The target was a bacterial cysteine-rich CPCC domain-containing protein: MYPCQCCGYLTLGENTRDTYEICDVCFWEDDVVQNYDPNFSGGANDPSLNDAKNNYIKYKVADKKNKKFVRNPYSHEIPKK

The starting binder was an antibody Fv: VH: EVKLLESGPGLVAPSESLSITCTISGFSFTDYAVSWIRQPPGKGLEWLGVIQLLGSTHFNSLFKSRLSITRDNSKSQVFLEMDSLQTDDTAMYYCAKKGRFLPIAYWGQGTSVTVSS VL: EIVMTQSPKFMSTSIGDRVNITCKATQNVSNRVTWYQQKPGQSPQALIFLASERITGVPARFTGSGSGTDFTLTINNVKSEDLADYFCLQFRGYPYTFGSGTKLEIK

Structure prediction before any mutation:
Amino acid sequence: MYPCQCCGYLTLGENTRDTYEICDVCFWEDDVVQNYDPNFSGGANDPSLNDAKNNYIKYKVADKKNKKFVRNPYSHEIPKK
Amino acid sequence: EVKLLESGPGLVAPSESLSITCTISGFSFTDYAVSWIRQPPGKGLEWLGVIQLLGSTHFNSLFKSRLSITRDNSKSQVFLEMDSLQTDDTAMYYCAKKGRFLPIAYWGQGTSVTVSS
Amino acid sequence: EIVMTQSPKFMSTSIGDRVNITCKATQNVSNRVTWYQQKPGQSPQALIFLASERITGVPARFTGSGSGTDFTLTINNVKSEDLADYFCLQFRGYPYTFGSGTKLEIK
Repeated sequence: MYPCQCCGYLTLGENTRDTYEICDVCFWEDDVVQNYDPNFSGGANDPSLNDAKNNYIKYKVADKKNKKFVRNPYSHEIPKK
Repeated sequence: EVKLLESGPGLVAPSESLSITCTISGFSFTDYAVSWIRQPPGKGLEWLGVIQLLGSTHFNSLFKSRLSITRDNSKSQVFLEMDSLQTDDTAMYYCAKKGRFLPIAYWGQGTSVTVSS
Repeated sequence: EIVMTQSPKFMSTSIGDRVNITCKATQNVSNRVTWYQQKPGQSPQALIFLASERITGVPARFTGSGSGTDFTLTINNVKSEDLADYFCLQFRGYPYTFGSGTKLEIK
């Protein structure tokens, strides 16, 4: 399992990078362009990665309009030391 | 407005190769992934594969050995190559572009490919 | 590979009826299901994304429901223009897979 670039929880498959997988916890869509340029907005996600991280801290979702789709992380999705 | 147009050969002889060009205009917020789908006459939809913006690909395992998908971003074009065509490869071939939370959102009109001797 | 088992294959209905089309996934796909409509002679068009979200411009009589493995497209108050083939698509993981389709005819 790979960590979501937005929320950090282990919600992505091991080899799904650059495949537009959607994180179940924060609903960030894994966009290679936004991952490499974290200030780029308007890709697969309206907010940039940096804005989405701030949204997650404040609202527990990458983009507020997607709040109804998210869930709390499962215990196995929380990264260990 | 995003528009996609497929351009292919129409007729292909058995055992020959197929090349189809997808030309994309009116780029929108999600210009990153293009899928290829086919539909045999009177039948359902078959997902063939996808190419991402930077060129990585995923294929349907049934077709993987015969398919190549490439792109030229400077021309806004995606190319489908298929080898060793047989008569059951006769179908309408579509390209389709990703939208947000829609892996297959904007469809081309399709191009008909008939495989016959 | 995730198989989407779609039913019915064929449905004949009357104007004004309610129609249910189902897709069942062999694995949990969460809400990663799209429903498509394909009218005769046309390319498919998306109706519903993320299992239940209506695409802008799609009439309210089309609704999607379900999560996990069981999904339903419901057409309320069927109209003559609803004559089409309908397909579900899962996009939880590669390869993406379509249901086999449902041909809806109007009596």

The site included the target's strand residues Tyr20, Ile22, Phe27 and Glu29, helix residues Val32, Val33, Lys68 and Phe69, and loop residues Thr19, Asp24 and Gly42 to Asp46. Binder residues below carry HC (heavy chain) or LC (light chain), unlabelled residues are the target's, and numbering runs sequentially along each chain. All structures and binding outcomes here were predicted by a model, not measured. Each trial was built on, and compared with, the best design so far.

The first trial combined HC Phe101Gln and LC Tyr94Thr. The phenylalanine, in CDR-H3, lay against Ile22, Phe27, Glu29 and Asn66, its backbone hydrogen-bonded to Glu29; the tyrosine, in CDR-L3, bonded to the Thr19 backbone. The calculation favored the pair, and both were carried forward. The glutamine left Asn66 but stayed on Ile22 and Phe27 and added a side-chain hydrogen bond to Glu29, while the threonine had no stable contact. An amide plausibly suits this partly acidic patch, but either substitution could have produced the gain.

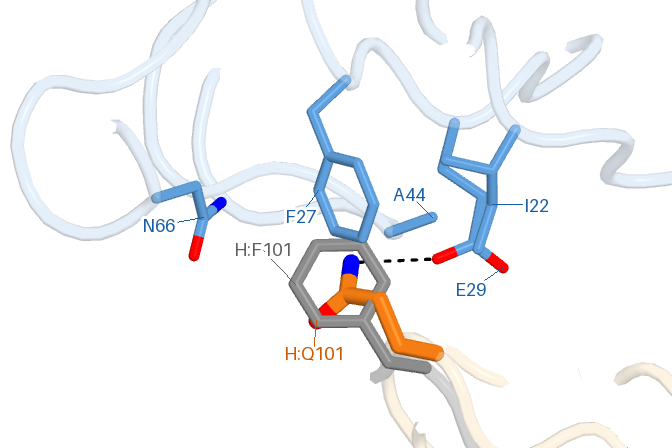
HC Phe101Gln beside Ile22, Phe27 and Glu29, with the old side chain gray, the new one orange and target residues blue. Each close-up shows one of several predicted models, with close polar atoms joined by dashes; the text goes by what most predictions agree on, which may be fewer bonds.

Next came HC Ser56Thr with LC Leu50Arg. The serine hydrogen-bonded to Asp18, and the leucine rested on Phe27 and Phe69. This variant was strongly disfavored. The threonine only grazed the target, and the arginine formed a salt bridge with Asp46 but sat near the like-charged Lys65. HC Arg100 also lost its bond to Gly43 and its packing on Ala44 and Asp46. Trading aromatic packing for a charge probably disturbed the fit.

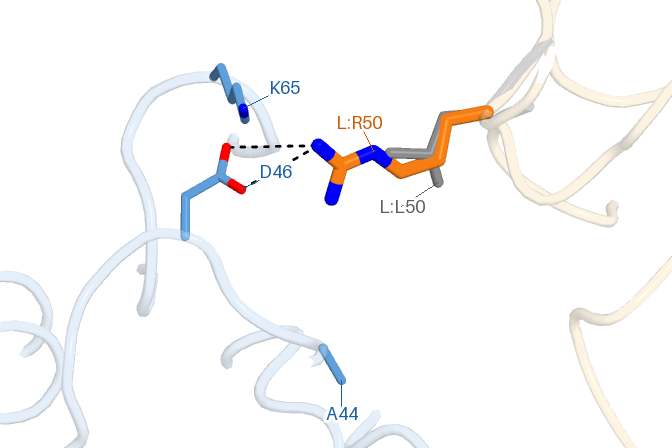
LC Leu50Arg near Ala44, Asp46 and Lys65, with the old binder laid onto the new pose.

The third trial paired HC Arg100Lys with HC Gln101Phe. The arginine bonded to the Gly43 backbone, packed on Ala44 and formed a salt bridge with Asp46; the glutamine bonded to Glu29. The calculation had no clear preference, so neither was kept. Lysine preserved the salt bridge and bonded to the Gly43 and Ala44 backbones, while phenylalanine exchanged hydrogen bonding for broader packing. Both positions seemed to allow alternatives.

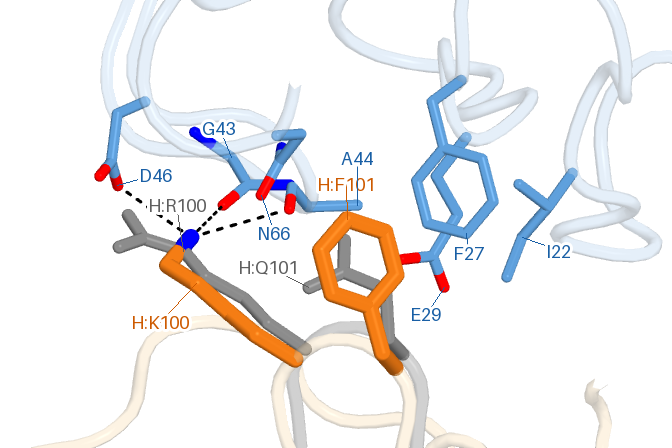
HC Arg100Lys and HC Gln101Phe with Ile22, Phe27, Glu29, Gly43, Ala44 and Asp46.

HC Ala33Gly removed a CDR-H1 methyl group that touched Tyr20. It was favored by the calculation and joined the best design so far. The glycine made no lasting contact, but HC Gln101 gained a hydrogen bond to the Ala44 backbone. The extra room or flexibility may have let the neighboring loops settle better.

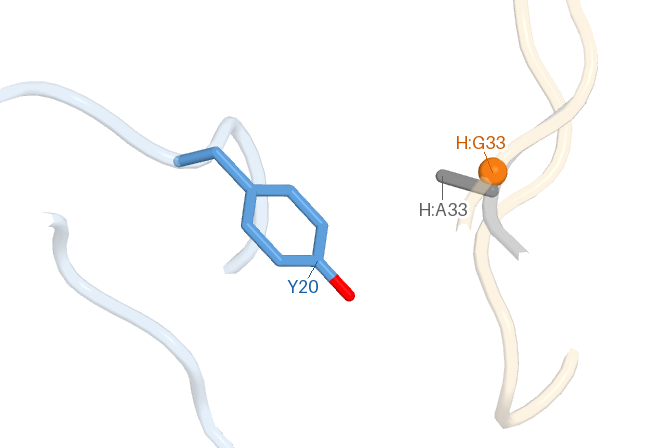
HC Ala33Gly beside Tyr20.

LC Phe91Lys replaced a CDR-L3 ring that only brushed Ile22. The calculation disfavored it. The lysine bonded to the Thr19 and Tyr20 backbones, and HC Tyr32 moved against Tyr20, but HC Gln101 lost its side-chain bond to Glu29 and its bond to Ala44. The ring may have supported the arrangement of the loops, so that new bonds came at the cost of existing ones.

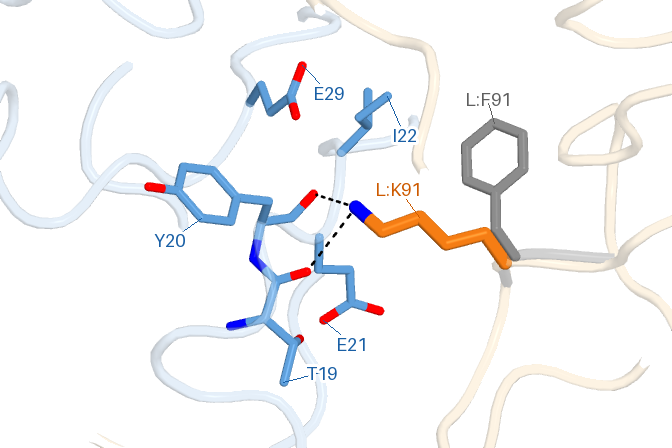
LC Phe91Lys among Thr19, Tyr20, Ile22 and Glu29.

HC Lys98Ser was tried with LC Ser30Gly. The lysine lay on Tyr20 and formed a salt bridge with Glu29, whereas the serine was at the fringe of Asp24. The result was disfavored, and neither new residue held a contact. Losing the lysine was the likelier cause, since its long chain and charged tip served an aromatic and an acidic neighbor at once.

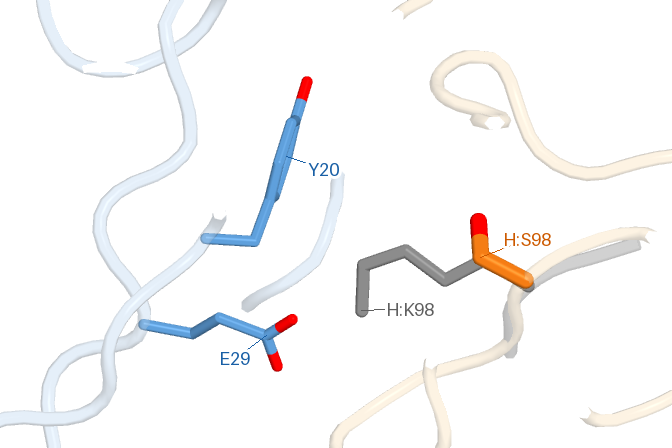
HC Lys98Ser with Tyr20 and Glu29.

In the seventh trial, HC Tyr32Phe altered a residue with no regular contact, and HC Arg100Lys again replaced the partner of Gly43, Ala44 and Asp46. The variant was neither favored nor disfavored and was set aside. The phenylalanine packed on Tyr20, Gly43 and Ala44; the lysine lacked the Gly43 bond but kept the salt bridge. Retaining that charge was probably what made the exchange tolerable.

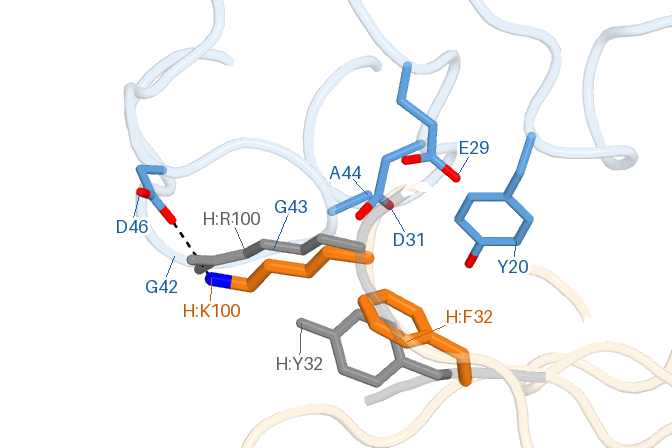
HC Arg100Lys and HC Tyr32Phe near Tyr20, Gly43, Ala44 and Asp46.

HC Gln52Tyr and LC Asn31Glu followed. The glutamine, in CDR-H2, bonded to the Asp18 backbone and packed on Asp18 and Tyr20; the asparagine skimmed Phe27 and Phe69. The calculation strongly disfavored them, and the binder adopted a different pose. The tyrosine now lay on Gly43 and Ala44, and the glutamate had no stable partner. Either a bulky ring beside Tyr20 or a negative charge facing a largely acidic site could have been responsible.

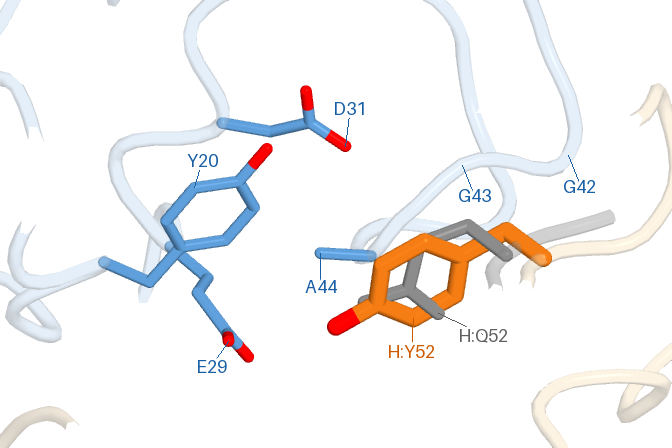
HC Gln52Tyr near Tyr20, Gly43 and Ala44, with the old binder laid onto the new pose.

HC Leu53Ile changed a residue in light contact with Val33, and LC Pro95Gln changed one with no steady hold on the target. Together they were favored, and both were carried forward. The isoleucine grazed Tyr20, Val32 and Val33, the glutamine made no stable contact, and HC Gln52 lost its bond to Asp18. These contacts did not explain the gain; a change in loop shape was one possibility.

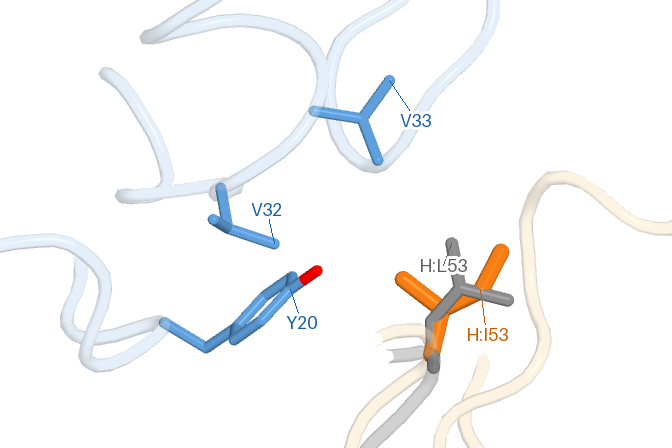
HC Leu53Ile with Tyr20, Val32 and Val33.

LC Thr94Tyr restored the starting residue where the threonine by now bonded to Glu14 and rested on Thr19. The reversal was disfavored by the calculation. Tyrosine kept both interactions and added packing on Glu14, so lost contacts were not the reason. This single substitution showed a preference for threonine here, and suggested that it had contributed in the first trial.

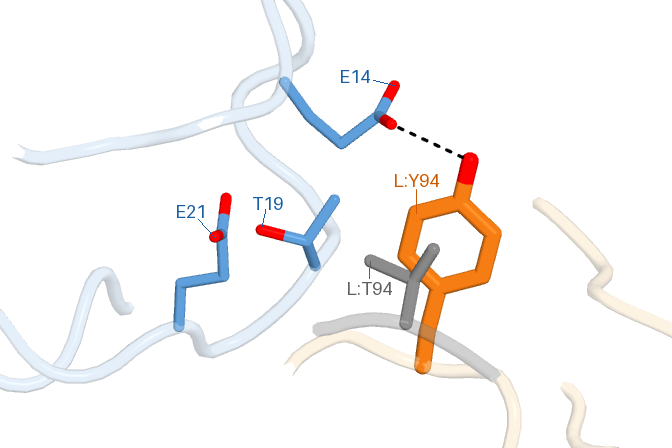
LC Thr94Tyr near Glu14, Thr19 and Glu21.

LC Ser30Gln and LC Gly93Ile enlarged residues that lightly touched Asp24 and Glu21, respectively. The calculation disfavored this combination. The glutamine packed on Asp24, the isoleucine found no partner, and HC Gln52, HC Ser56 and HC His58 gained contacts with Asp18. The added contacts left the result unexplained, though a branched residue in place of glycine may have strained CDR-L3.

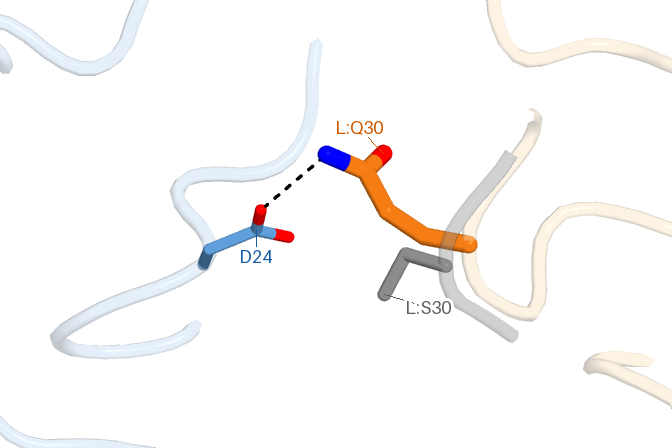
LC Ser30Gln beside Asp24.

The twelfth trial made LC Asn31Asp and LC Arg32Ser in CDR-L1. The asparagine skimmed Phe27 and Phe69, while the arginine packed on Ile22, bonded to its backbone and formed a salt bridge with Asp24. The variant was heavily disfavored, and the model could not place it on the target with confidence. Removing a positive anchor while adding a negative charge likely spoiled the match to the acidic surface.

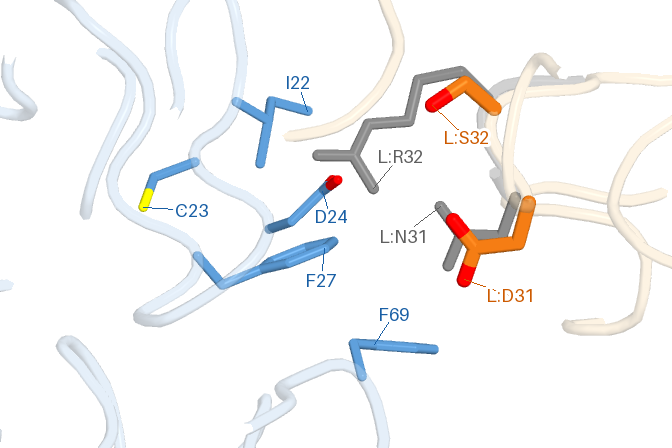
LC Arg32Ser and LC Asn31Asp near Ile22, Asp24, Phe27 and Phe69, with the variant laid onto the earlier design's pose.

HC Lys98Met and HC Arg100His replaced the salt-bridge partners of Glu29 and Asp46; the arginine now also bonded to both the Gly42 and Gly43 backbones. This pair was disfavored. Methionine held no contact, and histidine kept only the packing on Ala44. Methionine is nearly as long as lysine but neutral, and histidine is usually uncharged, so the missing charges were the probable cause.

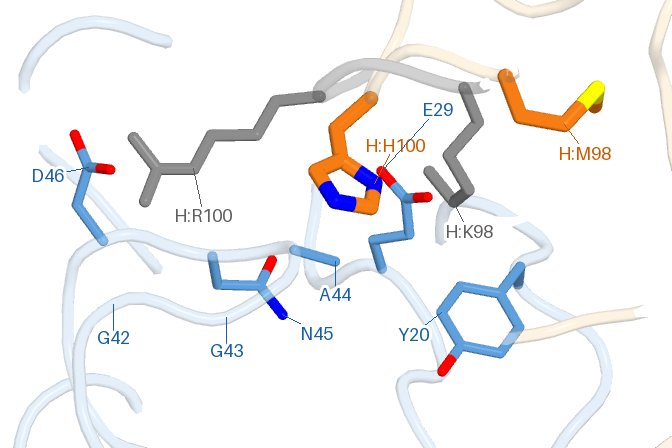
HC Arg100His and HC Lys98Met with Tyr20, Glu29, Gly42, Gly43, Ala44 and Asp46.

HC Leu54Met, at a residue resting on Val32 and Val33, was combined with HC Arg100Ile, at the residue gripping the Gly42 to Asp46 loop. The calculation disfavored them by a wide margin. The methionine shifted to Phe40, the isoleucine made only glancing contacts, and HC Gln101 lost hydrogen bonds to Glu29 and Ala44. A hydrocarbon side chain cannot bond to backbone carbonyls or a carboxylate, which likely accounted for much of the loss.

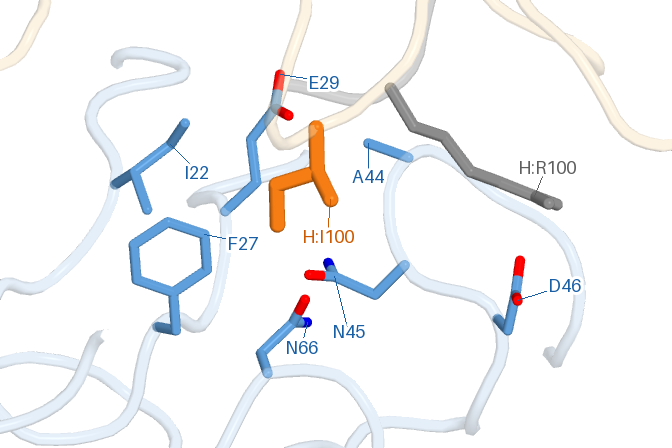
HC Arg100Ile near Glu29, Ala44, Asp46 and Asn66.

HC Gln52Asn shortened a side chain that lay on Tyr20. The calculation rated it about level with the best design so far, which stayed unchanged. The asparagine touched Tyr20 and Val32, and HC Ser56 and HC His58 picked up contacts with Asp18. Either amide appeared to fit, and extra contacts around Asp18 again brought no evident advantage.

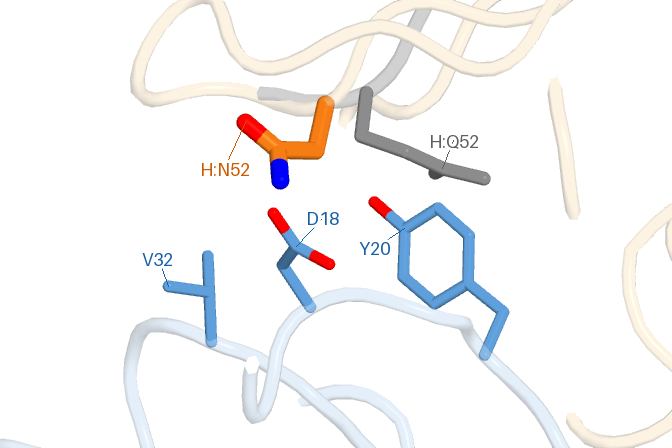
HC Gln52Asn with Asp18, Tyr20 and Val32.

HC Thr30Arg and LC Arg92Val replaced a threonine lying on Phe40 and an arginine salt-bridged to Asp24. They were strongly disfavored. The new arginine found no partner, the valine merely brushed Glu21, and HC Arg100 ended up near the like-charged Lys65. Net charge was unchanged, which suggested that placement mattered, although the lost Phe40 packing may also have counted.

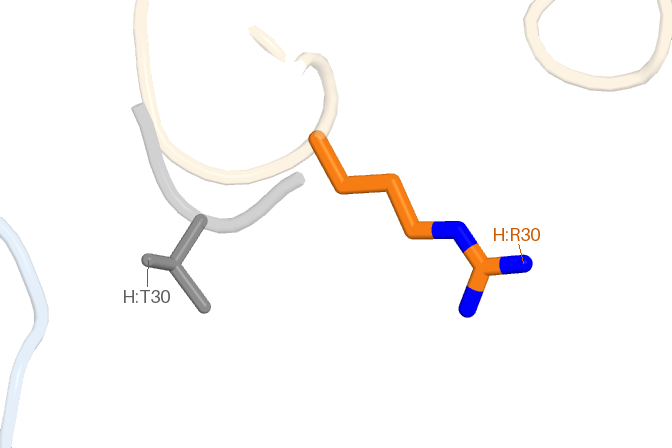
HC Thr30Arg, with the old binder laid onto the new pose and no target residue close enough to draw.

HC Asp31Ala came with LC Phe91Leu. The aspartate had no stable contact, and the phenylalanine just reached Ile22. The calculation strongly disfavored the variant. Neither new residue engaged the target, and the contacts offered no explanation. Alongside the earlier lysine result, this hinted at a structural role for LC Phe91, though the aspartate could have mattered too.

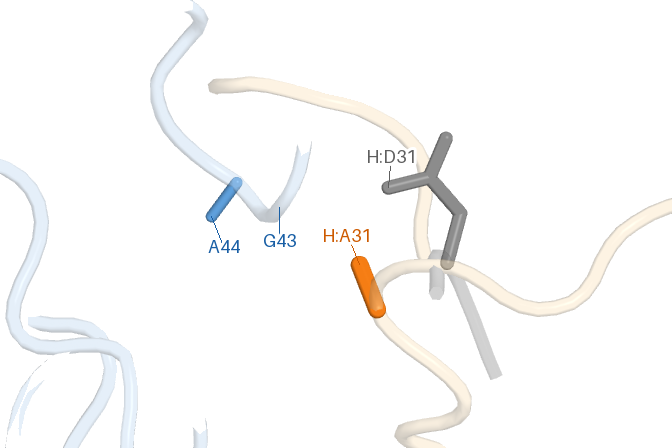
HC Asp31Ala near Gly43 and Ala44.

HC Gln52Met and HC Arg100Leu put hydrophobic side chains in place of the amide on Tyr20 and the charge paired with Asp46. This was sharply disfavored. Methionine stayed on Tyr20, but leucine turned toward Ile22, Phe27 and Glu29, and HC Gln101 lost its hydrogen bonds to Glu29 and Ala44. The leucine apparently abandoned the polar loop and intruded on its neighbor's patch.

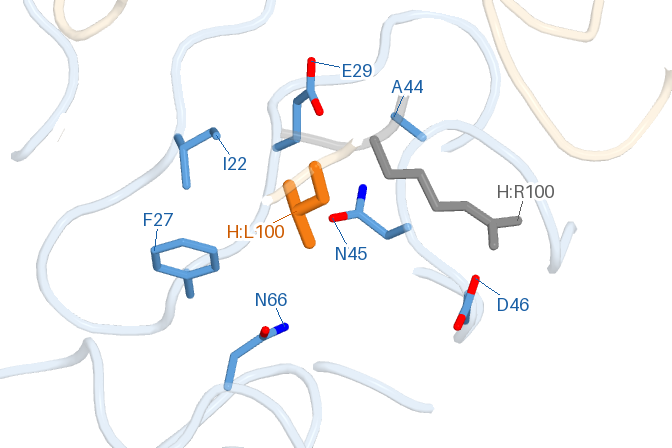
HC Arg100Leu with Ile22, Phe27, Glu29, Ala44 and Asp46.

The best design overall came from the ninth trial and carried HC Ala33Gly, HC Leu53Ile, HC Phe101Gln, LC Tyr94Thr and LC Pro95Gln. The calculation strongly favored it over the start and predicted its interface with confidence.

Its sequence was: VH: EVKLLESGPGLVAPSESLSITCTISGFSFTDYGVSWIRQPPGKGLEWLGVIQILGSTHFNSLFKSRLSITRDNSKSQVFLEMDSLQTDDTAMYYCAKKGRQLPIAYWGQGTSVTVSS VL: EIVMTQSPKFMSTSIGDRVNITCKATQNVSNRVTWYQQKPGQSPQALIFLASERITGVPARFTGSGSGTDFTLTINNVKSEDLADYFCLQFRGTQYTFGSGTKLEIK

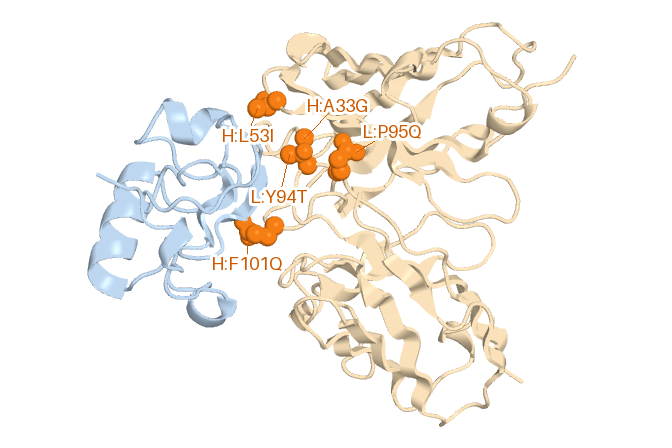
The final complex, with the target pale blue, the binder pale orange and the side chains that differ from the start as orange spheres.

For this target, the predictions favored positive charges placed at specific acidic residues: HC Lys98 at Glu29, arginine or lysine at HC 100 for Asp46 and the adjoining backbone, and LC Arg32 and LC Arg92 at Asp24. Every variant that removed one of these charges was disfavored, though each also carried another substitution.

Around those charges, the favored design set LC Leu50 on Phe27 and Phe69, HC Leu54 on Val32 and Val33, and HC Thr30 on Phe40, with LC Glu53 paired to Lys68. HC 101 needed to cover Ile22 and Phe27, as both glutamine and phenylalanine did, and either amide served at HC 52 beside Tyr20. Small residues were preferred at HC 33 (glycine over alanine) and LC 94 (threonine over tyrosine).

The predictions argued against hydrophobic residues at HC 100, a positive charge at LC 50 and replacement of LC Phe91, and more tentatively against a large ring at HC 52 or an acid at LC 31. Added contacts alone were a poor guide, especially when they displaced the hydrogen bonds and salt bridges of CDR-H3.